# Mutations in a nanobody designed against FluMu Ner

The target is the DNA-binding protein Ner of the Mu-like prophage FluMu.

Target sequence: MSVLEKPKKTAEQDWHRADILAELKKNGWSLRSLAKEGQVSYNTLKTVLDKSYPKMERLVANAIGVPPEVIWAGRFAERNKRPTLQHKY

Starting nanobody (VHH), numbered sequentially rather than by an antibody scheme: QWQLVESGGGLVQAGGSLRLSCTASGFTFSANIMGWYRQTAGNEREWVALISSGGRTWYADSVKGRFTISRDNAKNTVYLQMNSLKPEDTAVYYCTARSRTVGSIDGYDYWGQGTPVTVSS

The predicted pose of the binder on its target:
Amino acid sequence: MSVLEKPKKTAEQDWHRADILAELKKNGWSLRSLAKEGQVSYNTLKTVLDKSYPKMERLVANAIGVPPEVIWAGRFAERNKRPTLQHKY
Amino acid sequence: QWQLVESGGGLVQAGGSLRLSCTASGFTFSANIMGWYRQTAGNEREWVALISSGGRTWYADSVKGRFTISRDNAKNTVYLQMNSLKPEDTAVYYCTARSRTVGSIDGYDYWGQGTPVTVSS
């Protein structure tokens, strides 16, 4: 009981999937059209709504025009790492 | 060849200000996102402020109203003006830059070496 304090990452929560889809639509995208553009399957891209998936998060975030740290604050709080060198293609 | 170089860190008393800057060298094009993360002793790295090439900004709740991010695309430089500093702002501050196009799953993420900031009470 003396160890109770604020929940982990109380200020960081992921956007609701409905809000993510709405922002995509406002930017002219459906998940299907974005998957086609990114040359990934619809089912692969759709998993980002339910599971941590950094590459798909980046595809969605860039299409919305909002950093993934803002959209998936909770996921980023759990995955944050030491600085790394450049991402590999 | 691709490097981010941070500067402006140091020791400052609570209530004081510092201005961090970060210059990308070796880049031939503007990053679509630049910004700052920080890491305190014993904690995970957390984002602080991010800015798009178009000038749109986002801030972590803990720094809103106190920190201001800006960028000069011609110089590939991002700035973080940190005002009303508190001891909990003590951290190593890391610059980041990203180069991605809409519709691509691939791209580059760059990180600096970090610049330490200490805020004493």

All structures and effects on binding come from a prediction model and are best read as plausible estimates, since none has been measured.

## Design 1: I105F

Compared with the starting sequence, I105F in the binder's CDR3 produces looser predicted binding. Ile105 rests against the target's Val40 and Leu59, and the larger phenylalanine also reaches its Lys55 and Met56. The binder shifts, however, and target Asn62 trades its hydrogen bond to binder Asn32 for bonds to CDR3. The rearrangement may cost more than the ring gains. The starting design remains the parent sequence, on which the next mutation is made.

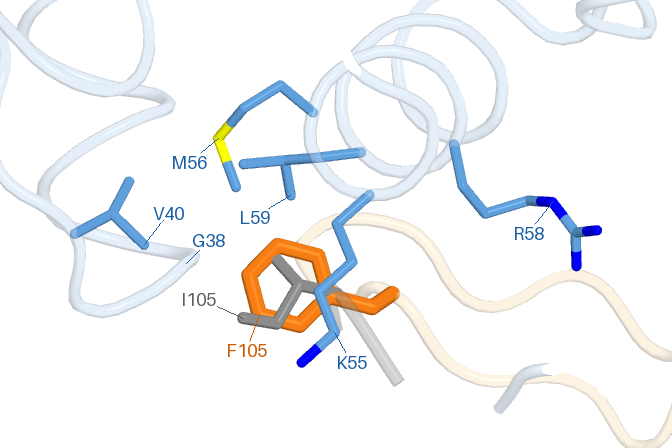
I105F, with the old side chain in gray, the new one in orange, and target residues including Val40, Lys55, Met56 and Leu59 in blue. Each close-up shows one of several predicted models, with close polar atoms joined by dashes; the description keeps to bonds found in a majority of the models.

## Design 2: Y108R

As for Y108R in CDR3, the binder ends up binding far worse in the model. Tyr108 only grazes target Tyr89, and the arginine finds no stable partner. The binder moves, and its Asn32 loses the hydrogen bond to target Asn62. Added positive charge may be unwelcome on this basic protein, but the contacts do not explain so large a loss.

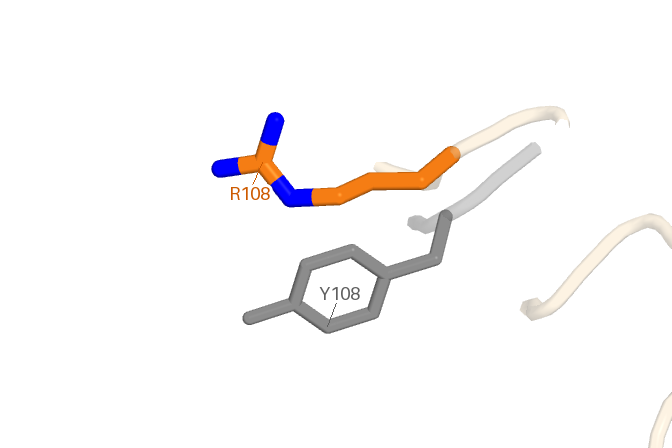
Y108R, with the old binder laid onto the new pose and no target residue near enough to draw.

## Design 3: G103D

When the G103D variant is set against the parent sequence, its predicted binding is indistinguishable. Gly103 in CDR3 lightly touches the target's Glu37, Gly38 and Leu59, whereas the aspartate brushes only Glu37. The pose changes, parting binder Val102 from target Trp29 and binder Ile105 from target Val40, with no evident net cost. The mutation is not kept.

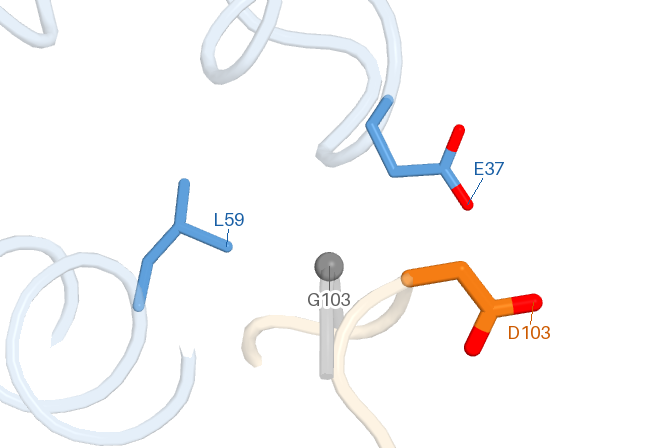
G103D beside target Glu37 and Leu59.

## Design 4: I33L

For variant I33L, predicted target affinity is higher than that of the parent sequence. In CDR1, Ile33 scarcely reaches Pro67 in a target loop, while leucine packs against it. Binder Val102 also gains contact with target Ala63. Leucine is the same size as isoleucine but branches farther from the backbone, which probably fits the nonpolar proline ring better. This variant becomes the parent sequence.

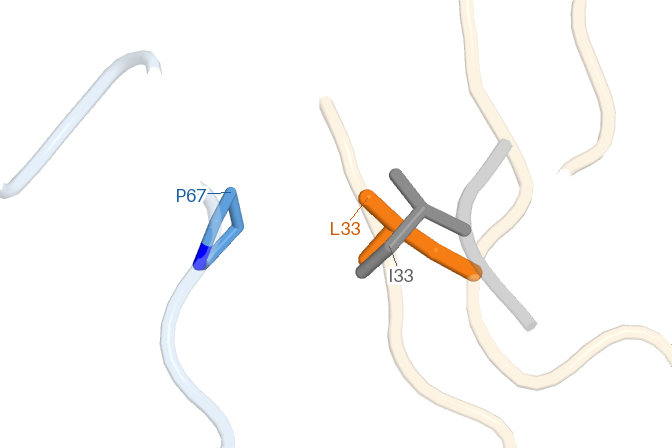
I33L beside target Pro67.

## Design 5: G103L

After G103L, the binder is expected to bind more loosely. In the current parent sequence, Gly103 forms a main-chain hydrogen bond with target Gly38. Leucine instead lies against the target's Trp29, Leu34, Glu37 and Ala63. As the pose shifts, the neighboring binder residue Val102 loses its own hold on Trp29 and Ala63. The leucine thus seems largely to take over existing packing while giving up a hydrogen bond, and glycine is retained.

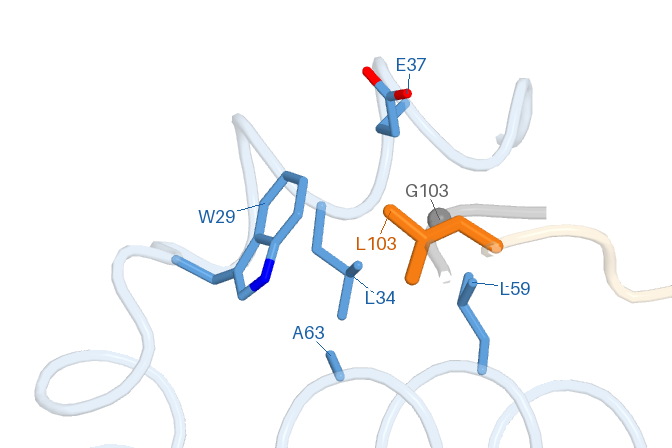
G103L among target Trp29, Leu34, Glu37, Leu59 and Ala63.

## Design 6: N32M

The N32M variant is predicted to bind the target about as well as the parent sequence. Asn32 in CDR1, hydrogen-bonded to target Asn62 in the starting design, is by now only in marginal contact with it. Methionine makes no lasting contact, and binder Val102 slips off target Ala63. Position 32 apparently contributes little in this background, and the mutation is set aside.

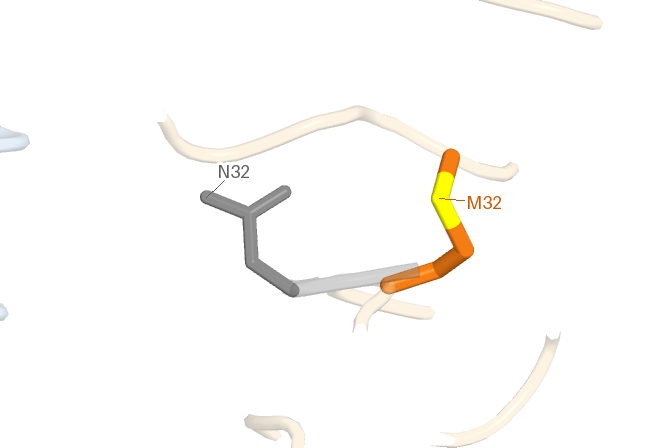
N32M, with the old binder superimposed on the new pose and no target residue within drawing distance.

## Design 7: G107V

Relative to the parent sequence, G107V in CDR3 produces equivalent predicted binding. Gly107 skims Lys88 and Tyr89 at the target's C-terminus, while valine, in a shifted pose, leans on target Arg58. There seems to be room for a side chain here, but the new contact brings no net benefit and is not carried forward.

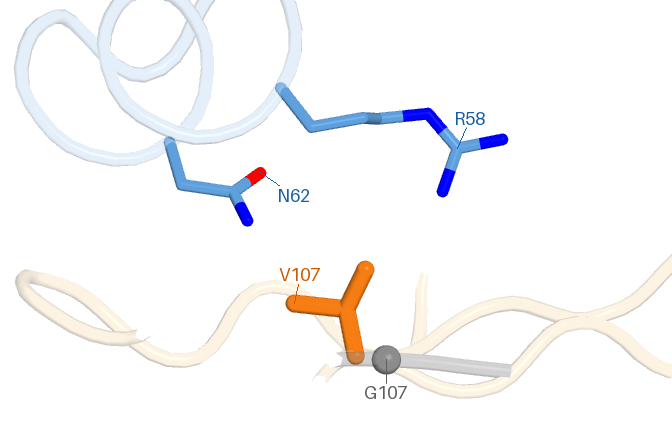
G107V beside target Arg58 and Asn62.

## Design 8: R98Y

With R98Y in CDR3, the binder ends up with far worse predicted binding. Arg98 forms a salt bridge with target Glu69 and lies against target Arg58, despite their like charges. Tyrosine contacts target Pro67 but cannot replace the ion pair. The binder repositions, and although its Arg56 gains a salt bridge to target Glu23, its Leu50 and Trp58 lose their packing on target Glu69 and Pro67, respectively. This suggests that Arg98, which is retained, helps to seat the wider interface.

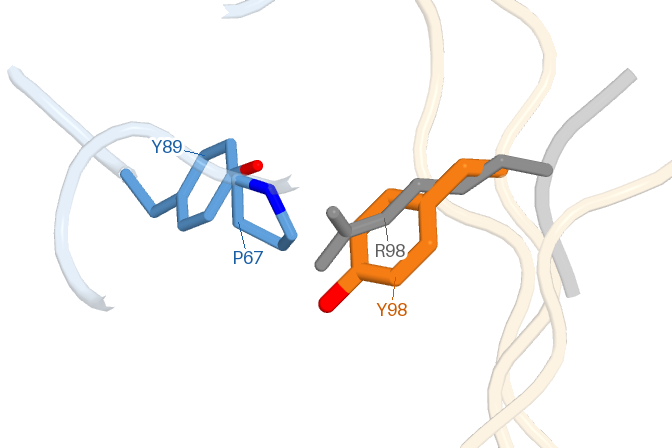
R98Y with target Pro67 and Tyr89, the old binder laid onto the new pose.

## Design 9: R98I

Set against the parent sequence, the R98I variant proves far inferior in computed binding. Isoleucine gives up the salt bridge to target Glu69 and makes no steady contact of its own. The pose shifts, and despite new backbone hydrogen bonds from CDR3, binder Ile105 leaves target Val40 and Leu59. With both an aromatic and an aliphatic replacement faring badly, the charge and reach of arginine look important.

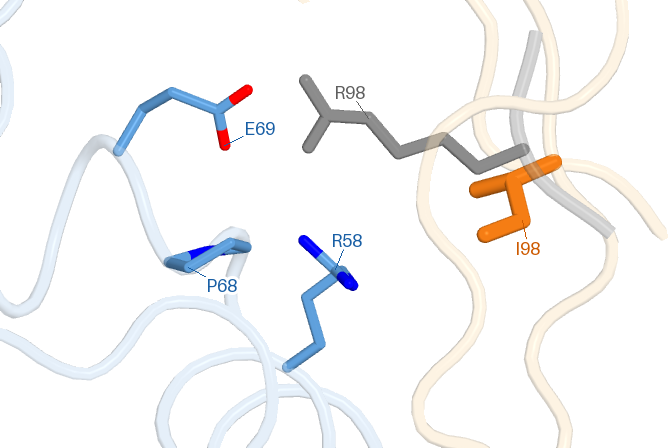
R98I with target Arg58, Pro68 and Glu69.

## Design 10: G103S

Variant G103S has lower predicted affinity than the parent sequence. Serine only brushes target Glu37, the main-chain hydrogen bond to target Gly38 disappears, and binder Ile105 loses contact with target Val40. Serine and leucine both forfeit that bond, whereas the tolerated aspartate enters a background that lacks it. Glycine may therefore matter where its flexibility lets the backbones meet, and it stays.

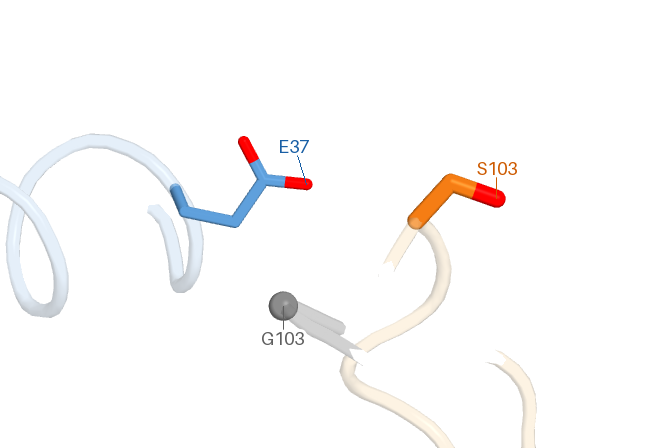
G103S beside target Glu37, with the old binder overlaid on the new pose.

## Design 11: D109M

After D109M in CDR3, the binder is predicted to bind far more loosely. Asp109 forms a salt bridge with Arg58 on a target helix, which uncharged methionine cannot do. The model cannot place this variant on the target reliably, so its contacts are unknown. Loss of the ion pair is a plausible cause, and the parent sequence stands.

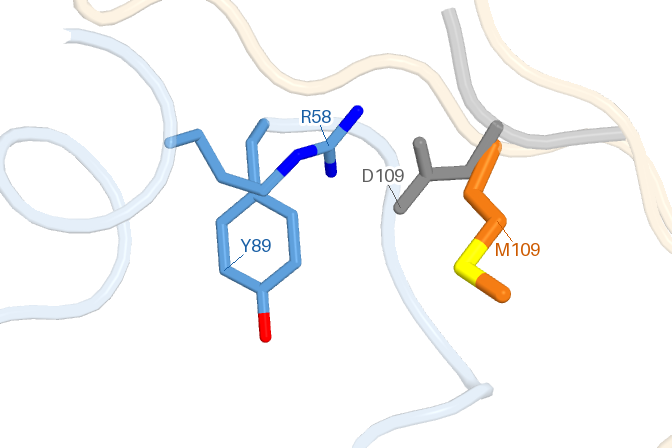
D109M with target Arg58 and Tyr89, the variant laid onto the earlier design's pose.

## Design 12: R100F

The R100F variant binds the target better in the prediction. Arg100 in CDR3 packs against the target's Arg58 and Asn62, placing positive charge beside positive charge. Phenylalanine keeps the Asn62 contact and extends over the target loop of Gly65, Val66 and Pro67, while binder Thr101 gains a backbone hydrogen bond to Asn62.

Relief of repulsion and new nonpolar packing probably both help, outweighing the loss of the contacts from binder Gly103 to target Gly38 and from binder Ile105 to target Val40. The parent sequence now carries I33L and R100F.

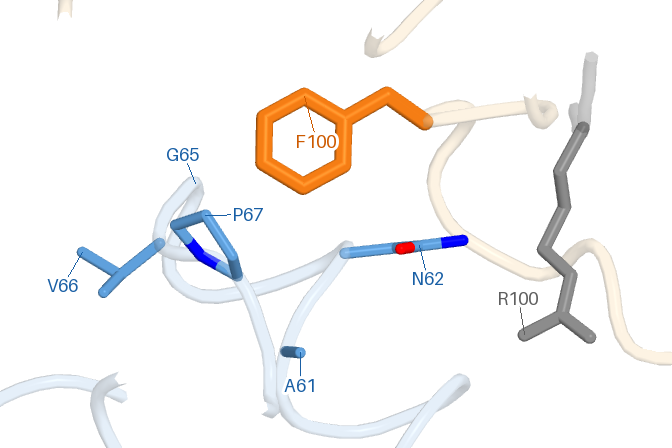
R100F with target Ala61, Asn62, Gly65, Val66 and Pro67, the old binder laid onto the new pose.

## Design 13: D109N

D109N, when compared with the new parent sequence, produces far looser predicted binding. Asparagine loses the salt bridge to target Arg58 and finds no other stable contact. As the binder shifts, its Phe100 lifts off target Val66 and Pro67, and its Thr101 loses the bond to target Asn62. Because asparagine nearly matches aspartate in shape, this result points to the negative charge more directly than D109M does. Asp109 is kept.

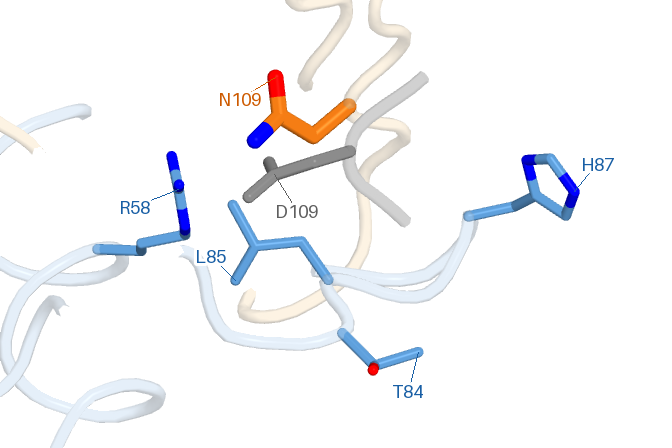
D109N with target Arg58, Thr84, Leu85 and His87.

## Design 14: I105F

As for I105F in this background, the binder ends up with about the same predicted binding as before. Ile105 now packs only against target Leu59, and phenylalanine, in an altered pose, adds the target's Gly38, Lys55, Met56 and Arg58. As in design 1, touching more residues yields no improvement, although the contacts do not show why the earlier penalty is absent. Isoleucine stays.

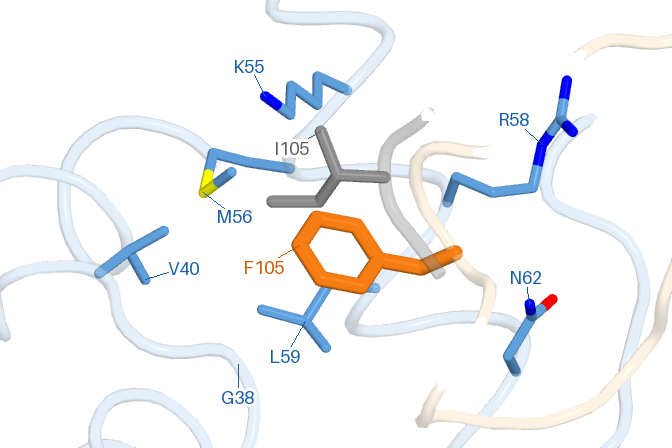
I105F among target residues including Gly38, Lys55, Met56, Arg58 and Leu59.

## Design 15: R98H

The R98H variant is compared with the parent sequence, and its modelled binding is far inferior. The pose shifts, and histidine lies against target Arg58 with no salt bridge to target Glu69. Shorter than arginine and mostly uncharged at neutral pH, it probably falls short for the same reason as tyrosine and isoleucine. The mutation is dropped.

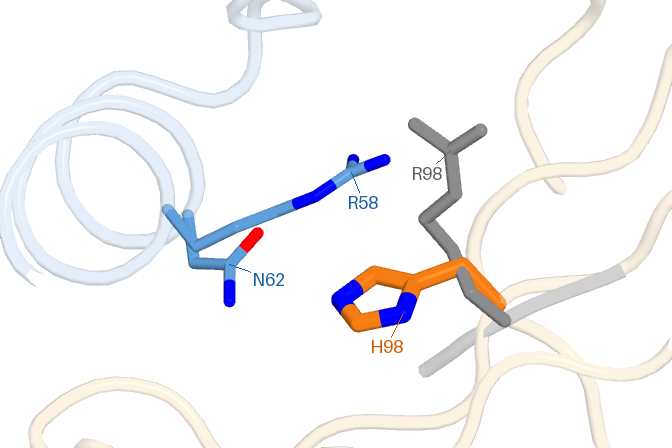
R98H with target Arg58 and Asn62, the old binder superimposed on the new pose.

## Design 16: S104T

For variant S104T, predicted affinity is similar to that of the parent sequence. Ser104 in CDR3 makes only glancing contact with the target's Arg58 and Asn62, and threonine adds an equally faint touch on its Leu59. The extra methyl group appears to matter little, and the mutation is not adopted.

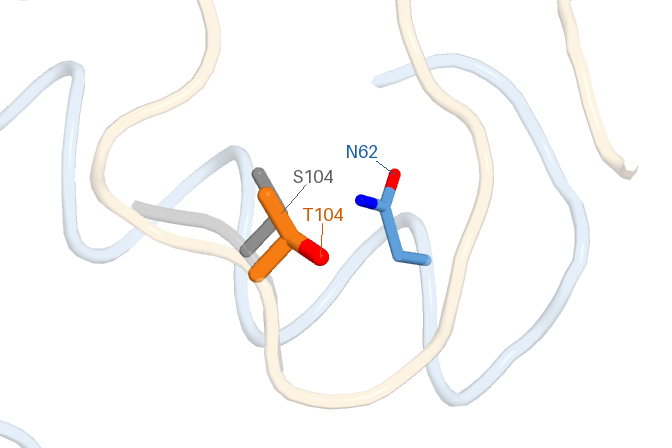
S104T beside target Asn62.

## I33L with R100F

The best design overall carries I33L and R100F. It is predicted to bind far better than the starting nanobody, and its interface is modelled with confidence.

Final sequence: QWQLVESGGGLVQAGGSLRLSCTASGFTFSANLMGWYRQTAGNEREWVALISSGGRTWYADSVKGRFTISRDNAKNTVYLQMNSLKPEDTAVYYCTARSFTVGSIDGYDYWGQGTPVTVSS

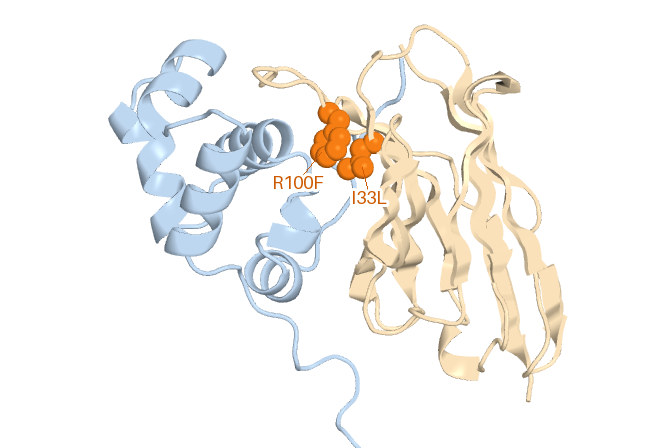
The whole final complex, with the target in pale blue, the binder in pale orange, and the side chains changed by I33L and R100F as orange spheres.

The predictions favor a binder that pairs with the target's charges, using arginine at position 98 for target Glu69 and aspartate at position 109 for target Arg58. Every replacement tried at either position is heavily penalized, even though Arg98 itself sits near a like charge.

They also favor nonpolar cover for the target's stretch from Gly65 to Val70. Leucine at binder position 33 and phenylalanine at 100 both meet target Pro67, and each improves predicted binding. The binder's Trp47, Leu50 and Trp58 pack along the same stretch and its Tyr37 hydrogen-bonds to target Glu69, although these positions are untested. Elsewhere in CDR3, aliphatic side chains appear sufficient, with Val102 on target Trp29 and Ala63 and Ile105 on target Leu59.

Glycine is the safest choice at binder position 103, while the changes tried at 32, 104 and 107 make little difference. The predictions argue against removing either salt bridge, placing arginine at 100 or 108, and enlarging a side chain at 103 or 105 merely to touch more of the target.